Substitutions in an antibody Fv against a bacterial polymer-forming protein

Target, a polymer-forming cytoskeletal protein from Paenibacillaceae, possibly one domain of it: MNTIIINGQRITVSGNNVSIVGNCVMVDGQTVTSGLSGTVHVQFEGDLSSLRTDGNVTVHGNVHGNVDAGGSVTCEQVGQNVDAGGSVACNDVQGNVDAGGSVRCGNIQGNIDAGGSIRHQ

Starting Fv: VH: QVQLVQSGAEVKKPGSSVKVSCKASGGTFNNHAFSWVRQAPGQGLEWMGGIDPEDGTTNYAQKFQGRVTITADESTSTAYMELSSLRSEDTAVYYCARGPPFTGSTALAYWGRGTLVTVSS VL: DIQMTQSPSTLSASVGDRVTITCRASEGNNNPVAWYQQKPGKAPKLLIYKDSNLQSGVPSRFSGSRSGTEFTLTISSLQPDDFATYYCQQRYNGVFTFGGGTKVEIK

Co-folded model of the target and the binder:
């Protein structure tokens, strides 16, 4: 059992794969909260395994796997790829970064492709 | 859900400019980059450029560099494409487009209906 | 900028045929390819993104694959609704490049 914080709301969950569809958040396929709007802020007691959203997301922490977003992504470290329809602001990324907008990251081990400006270490 | 509504058809004389608008609804305006794609009669698709509405960064295809200006106005949720020094070869349908809902940086899922611009003397 | 070379430019086929359309990038890269369908007077419709993923609402008779710099769109059993022009596309270094198109016509 782990604690996830979604827009300030503390929730006990048994998984670490987050999916956000419209106004609903699911963890490992189970709806844990709904009625959200705007950028969804996620904080997890450990590292997330994956994150998938159709909107904007800010993760206050790390993701082992991929981060896939229809909108913009803000995150700390990402263990695999980041794919966003908007801008990407992350620390280090071990995989590729693809953004419809701008990229501002630390070290990126893979390839970078953006529709906007690119800044990285 | 996301809808892109473009301005109406225009007839222009050679040497003039045209400015086509694309109003977004059903989503957050600045969470995806906008692309402009044109298609001359009987011809293929040709990407002109795009804009990241979050920071205003633009990127233009080499062919259109110097003639195209793409802008965005967040207050009206509208992107614009202006093409100057029009020639008969610029007669085309002009589309605006955005990426898919979950992962959109590399493909274009939402398209406007297109704006026919006819350049004739 | 890369170039996307698409073949054939025109293809005649009958309902029920297996149709294969090929696209080749001018430079090797790992960037994903998308496929679009366009009917006369209509905007393009996204079919496939990231090489092989079906866009929501696209019939399962459509599939995409990749081998190096060569990309393939397959229609397993052509239907009357599938007579259209098809385009491949890749984004590379921030630039979207479309293939020249393949018109699929009734034989």
């Amino acid at each position: 059992m782990n604690t996830i914080i979604i827009n300030g709301q503390r929730i006990t969950v048994s998984g670490n794969n987050v999916s956000i569809v419209g106004n609903c958040v699911m963890v490992d396929g189970q709806t844990v909260t709904s009625g959200l709007s705007g950028t969804v802020h996620v904080q997890f007691e450990g590292d997330l395994s994956s994150l998938r959203t159709d909107g904007n997301v800010t993760v206050h922490g790390n993701v082992h796997g991929n981060v896939d977003a229809g909108g913009s992504v803000t995150c700390e470290q990402v263990g695999q790829n980041v794919d966003a329809g908007g801008s990407v602001a992350c620390n280090d990324v071990q995989g590729n970064v693809d953004a419809g907008g701008s990229v501002r990251c630390g070290n990126i081990q893979g390839n970078i492709d953006a529709g906007g400006s690119i800044r990285h270490q | 859900q996301v809808q892109l509504v473009q301005s109406g058809a225009e007839v222009k004389k050679p040497g003039s400019s045209v400015k086509v608008s694309c109003k977004a609804s059903g989503g957050t305006f600045n969470n995806h980059a906008f692309s402009w794609v044109r298609q001359a009669p009987g011809q293929g698709l040709e990407w002109m450029g795009g804009i990241d509405p979050e920071d205003g960064t633009t990127n233009y295809a080499q062919k259109f560099q110097g003639r195209v200006t793409i802008t965005a106005d967040e207050s009206t949720s509208t992107a614009y494409m202006e093409l100057s020094s029009l020639r008969s070869e610029d007669t085309a349908v002009y589309y605006c487009a955005r990426g898919p809902p979950f992962t959109g940086s590399t493909a274009l899922a939402y398209w406007g209906r297109g704006t026919l611009v006819t350049v004739s003397s | 900028d890369i170039q996307m070379t698409q073949s054939p430019s025109t293809l005649s086929a009958s309902v029920g045929d297996r149709v294969t359309i090929t696209c080749r990038a001018s430079e090797g890269n790992n960037n994903p390819v998308a496929w679009y369908q366009q009917k006369p007077g209509k905007a393009p419709k996204l079919l496939i993104y990231k090489d092989s993923n079906l866009q929501s609402g696209v019939p399962s008779r459509f599939s995409g694959s990749r081998s190096g710099t060569e990309f393939t769109l397959t229609i397993s059993s052509l239907q009357p609704d599938d007579f259209a022009t098809y385009y491949c596309q890749q984004r590379y270094n921030g630039v979207f490049t479309f293939g020249g198109g393949t018109k699929v016509e009734i034989k």

The site spans repeating strands bearing D68, D83, D98 and D113, the adjoining glycine-rich loops with S72, S87 and S102 beside them, and a patch formed by V21, R52, T53 and D54. Target residues have no prefix; H: and L: mark the binder's heavy and light chains, each numbered sequentially. Every structure and binding effect here is computed, not measured. Each mutant is compared with the baseline, the best design up to that point.

1. H:F102, in CDR-H3, rests against V21, R52, T53 and D54 and shares a backbone hydrogen bond with A69. If the baseline acquires H:F102I, which way does binding move? Prediction: sharply downward. The mutant has no reliable bound structure. With its present neighbours, this loop may depend on the ring to settle in place.

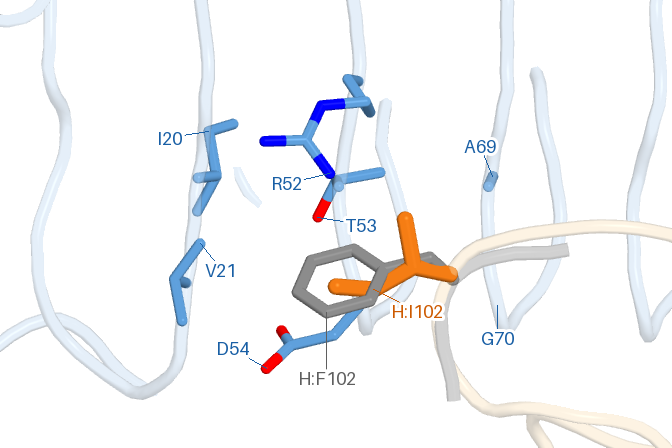
H:F102I near target V21, R52, T53 and D54, with the old side chain gray, the new one orange and target residues blue. Each close-up shows one of several predicted models, with close polar atoms joined by dashes; the text goes by what most predictions agree on, which may be fewer bonds.

2. L:N31, in CDR-L1, hydrogen-bonds to D113. Does L:N31Y make this a weaker binder? Prediction: yes, weaker. No dependable placement emerges, perhaps because tyrosine is too long to reproduce the compact amide's bond.

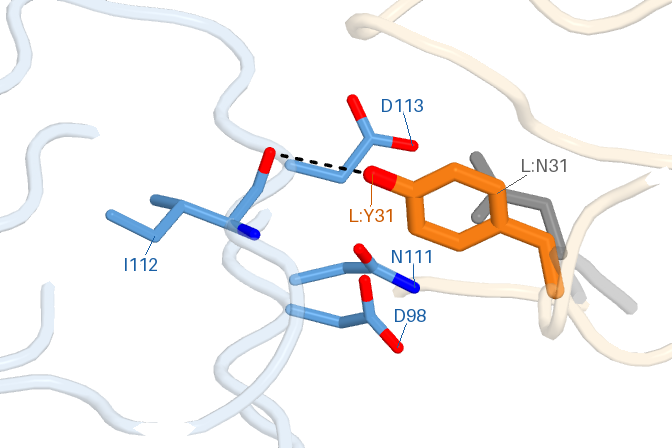
L:N31Y near target N111 and D113.

3. H:D52, in CDR-H2, lies against G101 and hydrogen-bonds to S87 and the S102 backbone. Does binding survive H:D52S intact? Prediction: yes, and it improves, making this the baseline. Serine only grazes G86, G100 and G101, and H:S105 loses its bond to the D98 backbone. The contacts do not explain the gain, though removing a negative charge near an acidic target may help.

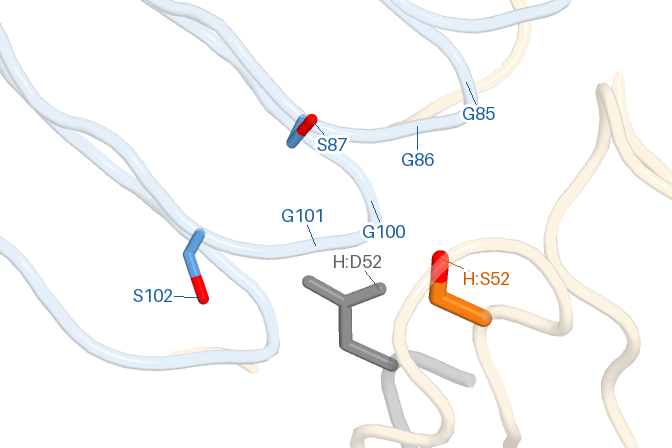
H:D52S near target S87, G101 and S102.

4. H:S105, in CDR-H3, hydrogen-bonds to D83 and sits against A99. For H:S105Y, what is the direction of any change in binding? Prediction: downward. Tyrosine leans on G100 without bonding to D83, and the backbone bonds from H:P101 to G70 and H:F102 to A69 disappear. The ring probably displaces the loop.

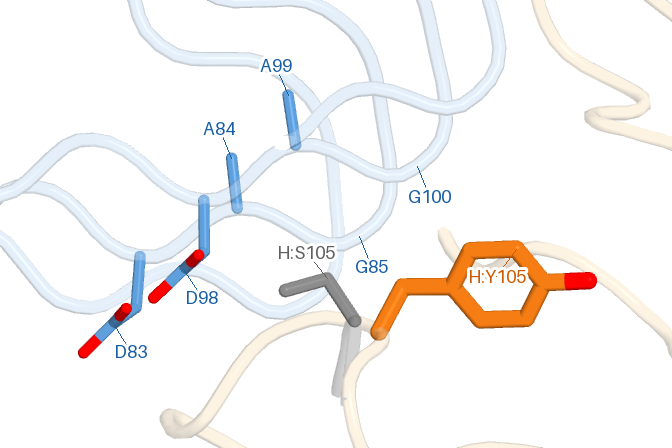
H:S105Y near target D83, A99 and G100.

5. H:T57, in CDR-H2, contacts G116, while H:T103, in CDR-H3, lies against D68 and D83. What would you expect from H:T57S with H:T103G? Prediction: stronger binding, and both substitutions enter the baseline. H:S57 just brushes G116. H:G103 takes over the A69 backbone bond from H:F102, and the backbones of H:G104 and H:S105 now bond to D83. Glycine may let the loop settle closer, but neither substitution is tested alone.

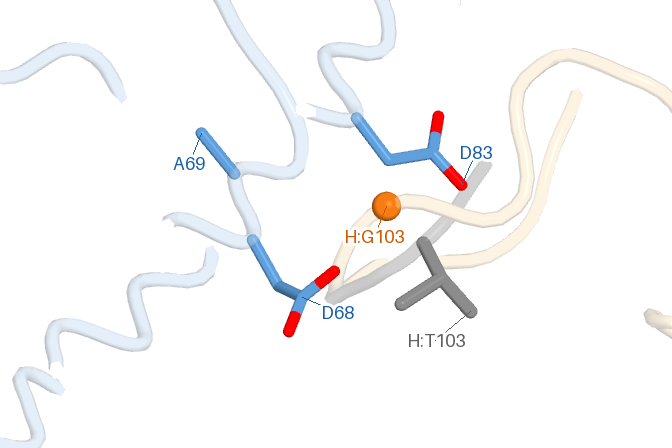
H:T103G near target D68, A69 and D83.

6. H:D55, in CDR-H2, hydrogen-bonds to S102. Supposing the baseline takes on H:D55L, where does binding go? Prediction: down. Leucine makes no lasting contact with the target, and it has no polar group to pair with the serine hydroxyl.

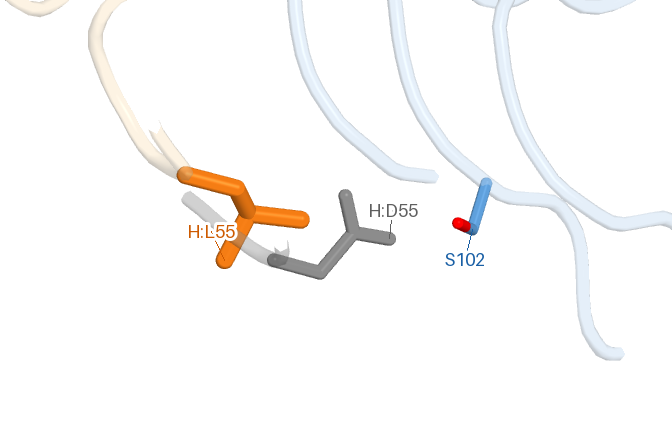
H:D55L near target S102.

7. Histidine is another replacement for the aspartate that bonds to S102. Is H:D55H a weaker binder? Prediction: yes, weaker. Histidine only skims S72 and S87. H:H32 gains a bond to the D54 backbone, but H:A33 loses its hold on G85 and G100, and H:E54 loses a bond to S87. Polarity alone seems insufficient; aspartate's size and geometry probably matter.

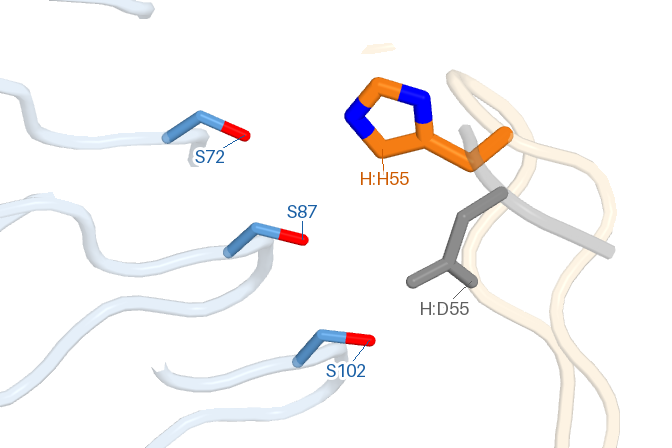
H:D55H near target S72, S87 and S102.

8. H:G104, in CDR-H3, bonds to D83 through its backbone. Does binding come through H:G104Y intact? Prediction: no, it weakens. Tyrosine hardly reaches D83 and the bond is gone, suggesting that a bulky residue disturbs the backbone shape needed here.

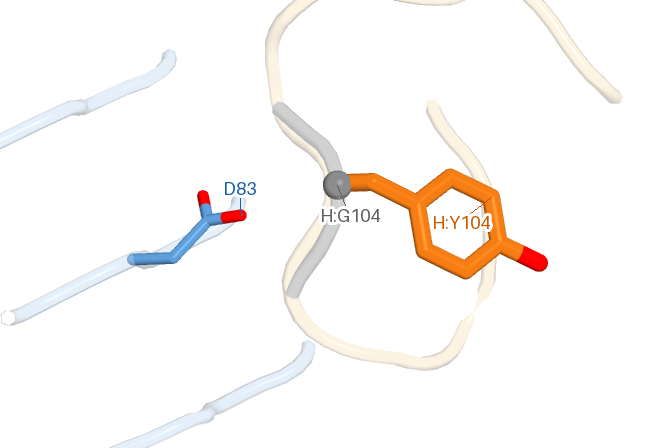
H:G104Y near target D83.

9. H:F102 still rests against V21, R52, T53 and D54, now with glycine as its neighbour. Which direction does binding take with H:F102I on this baseline? Prediction: upward, and isoleucine is kept. It fits against R52, T53, D54 and D68, giving up V21. The same substitution is very harmful in mutant 1, so context matters. H:G103, which now holds the A69 bond, plausibly frees position 102, although H:S52 and H:S57 also differ between the two backgrounds.

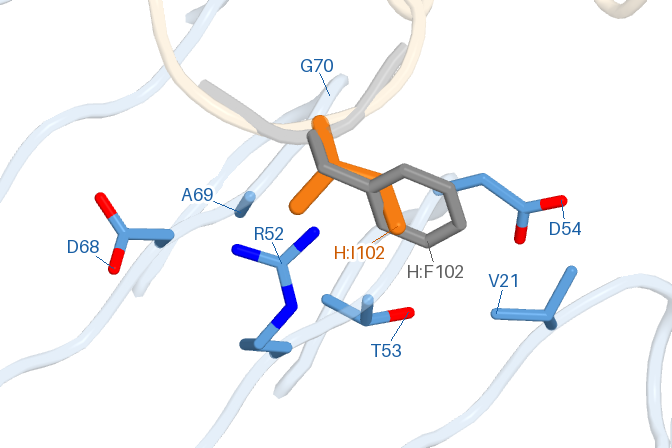
H:F102I near target R52, T53, D54 and D68.

10. L:R91, in CDR-L3, forms salt bridges with D98 and D113, bonds to the A99 and D113 backbones, and lies against D113 and A114. What would you expect from L:R91K? Prediction: weaker binding. Lysine keeps the A99 bond and touches D113 but forms neither salt bridge. H:S105 gains contact with D98, while H:G104 loses its D83 bond. Charge alone apparently cannot replace arginine's broad guanidinium group, which serves several partners at once.

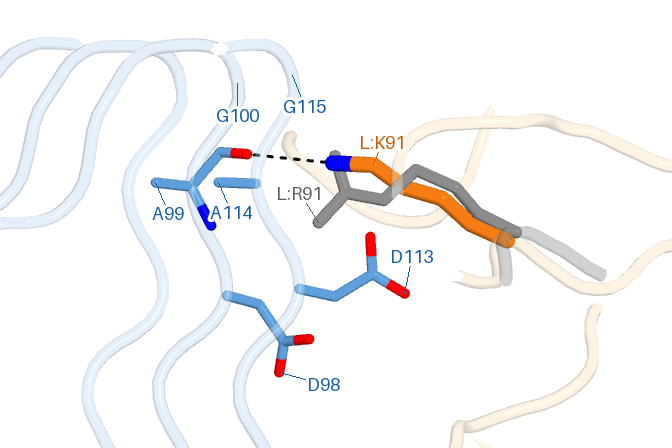
L:R91K near target D98, A99 and D113.

11. The same arginine spans D98 and D113. If the baseline acquires L:R91F, how does binding move? Prediction: steeply downward. No credible complex is obtained. An uncharged ring without hydrogen-bond donors probably leaves both aspartates unpaired.

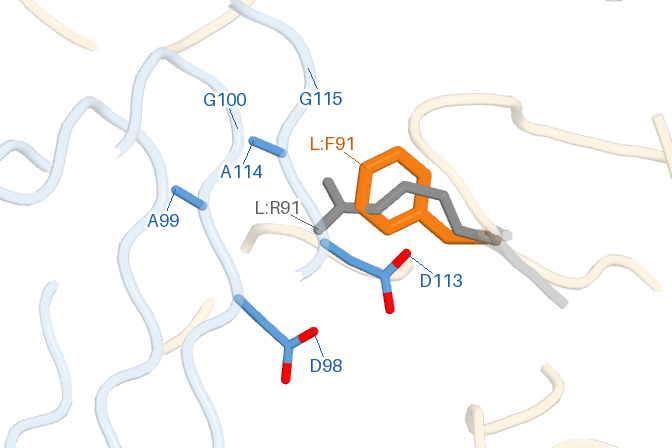
L:R91F near target D98, D113 and A114.

12. H:N31, in CDR-H1, sits against G71. Would H:N31K weaken the binder? Prediction: no, it is about equivalent, and the baseline stays. Lysine reaches N56 and S72 instead, while H:E54 loses its bond to the S87 backbone. These changes may roughly cancel.

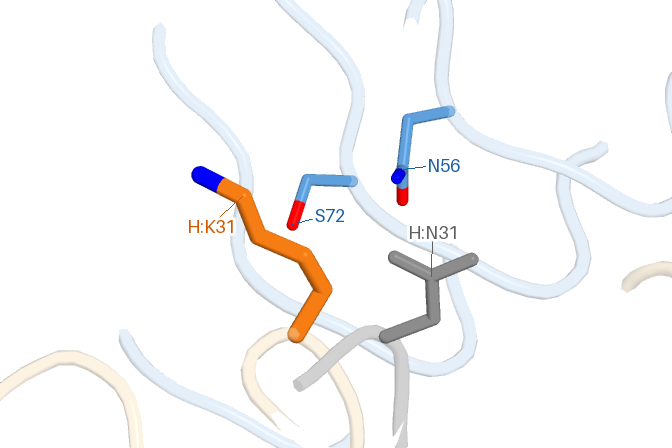
H:N31K near target N56 and S72, with the old binder laid onto the new pose.

13. H:N31 contacts G71, and H:I102 contacts R52, T53, D54 and D68. Does binding survive H:N31D with H:I102V intact? Prediction: no, it weakens. Both positions keep their contacts and add backbone bonds, H:D31 to G86 and H:V102 to R52. However, H:A33 comes away from G85 and G100, and H:E54 from S72. Those losses may outweigh the gains, but neither substitution can be singled out.

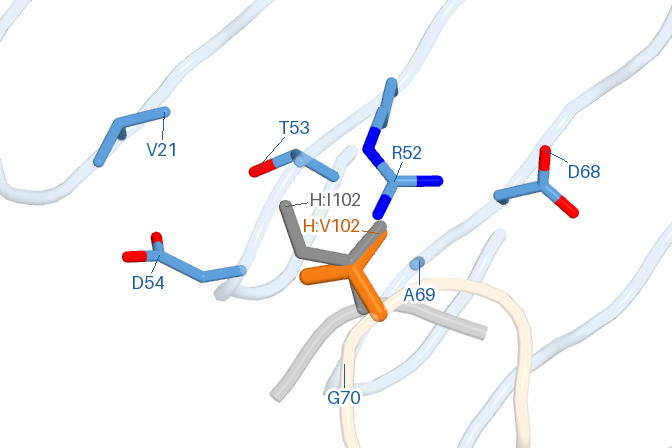
H:I102V near target R52, T53, D54 and D68.

14. H:G103 shares a backbone hydrogen bond with A69. For H:G103L, in which direction does binding change, if at all? Prediction: far downward. The mutant cannot be placed with confidence. Leucine probably crowds the loop where it approaches the target most closely.

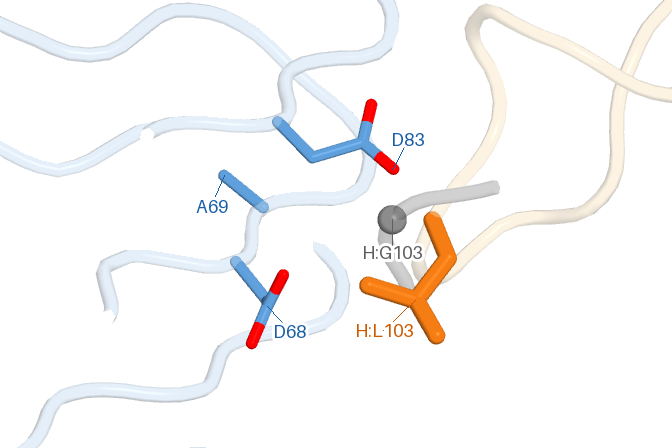
H:G103L near target D68, A69 and D83.

15. H:N31 touches G71, and L:R91 bridges D98 and D113. What would you expect from H:N31W with L:R91H? Prediction: much weaker binding. No trustworthy bound arrangement appears. Short, mostly neutral histidine is a plausible cause, given the other results at L:R91, but tryptophan's share is unknown.

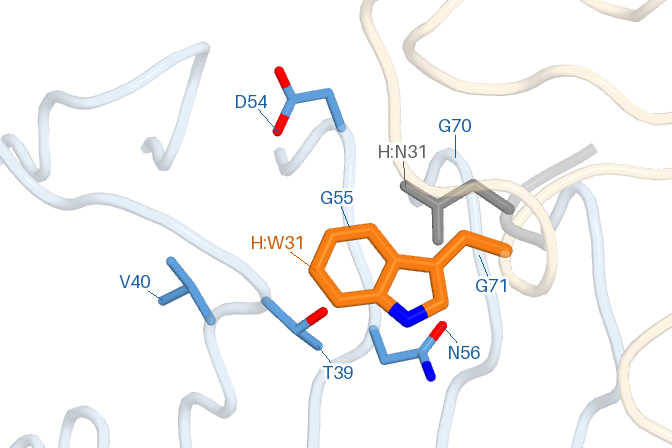
H:N31W near target N56, G70 and G71.

16. H:E54, in CDR-H2, hydrogen-bonds to S72 and to both the side chain and backbone of S87. Were the baseline to acquire H:E54T, where would binding go? Prediction: essentially nowhere, so glutamate stays. Threonine bonds only to S72. The S87 bonds may be dispensable, or shedding a negative charge may offset their loss.

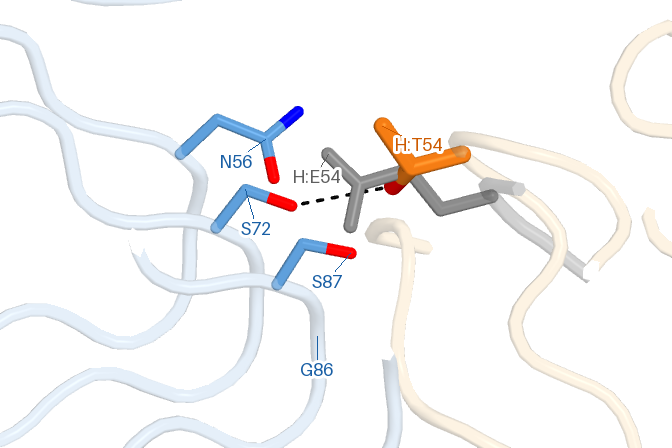
H:E54T near target S72 and S87.

17. H:S57 lightly touches G101, S102 and G116, and L:Y92, in CDR-L3, grazes D113. Does H:S57G with L:Y92W give a weaker binder? Prediction: yes, weaker. Glycine has no persistent contact, and tryptophan still only grazes D113. H:A33 loses its G85 bond and L:R91 its D98 salt bridge. Peripheral residues may help position the central ones, though the two substitutions cannot be separated.

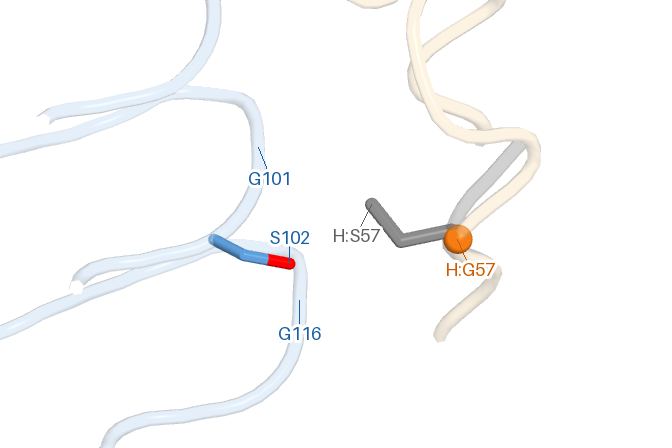
H:S57G near target G101, S102 and G116.

The best design is mutant 9, which carries H:D52S, H:T57S, H:F102I and H:T103G. It is predicted to bind far better than the starting Fv, with moderate confidence in the modelled interface.

Final Fv: VH: QVQLVQSGAEVKKPGSSVKVSCKASGGTFNNHAFSWVRQAPGQGLEWMGGISPEDGSTNYAQKFQGRVTITADESTSTAYMELSSLRSEDTAVYYCARGPPIGGSTALAYWGRGTLVTVSS VL: DIQMTQSPSTLSASVGDRVTITCRASEGNNNPVAWYQQKPGKAPKLLIYKDSNLQSGVPSRFSGSRSGTEFTLTISSLQPDDFATYYCQQRYNGVFTFGGGTKVEIK

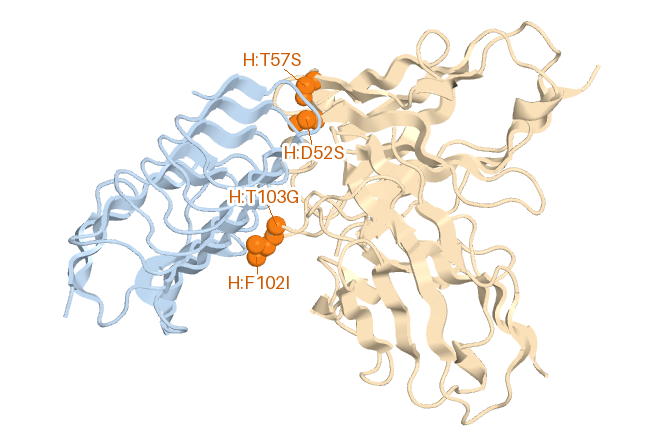
The final complex, with the target pale blue, the binder pale orange and side chains that differ from the start as orange spheres.

What does this target want from a binder? The predictions favor well-placed positive charges and hydrogen-bond donors along its aspartates. Arginine at L:91 bridges D98 and D113, and a small amide at L:31 bonds to D113. L:K50, never varied, pairs with D68 and D83. In CDR-H3 they favor glycines at H:103 and H:104 and serine at H:105, which bring the backbone against A69 and D83. H:102 suits a hydrophobic side chain on the R52–D54 patch: phenylalanine in the starting design, isoleucine once the earlier substitutions are in place.

Beside the glycine-rich loops, the predictions favor serine over aspartate at H:52 and aspartate at H:55 to meet S102. H:31 tolerates lysine and H:54 tolerates threonine, without gain. The changes to avoid are replacing L:R91, even with lysine, adding bulk at H:103 to H:105 or L:31, and disturbing the H:A33 backbone bond to G85, which is missing from several mutants predicted to bind more weakly.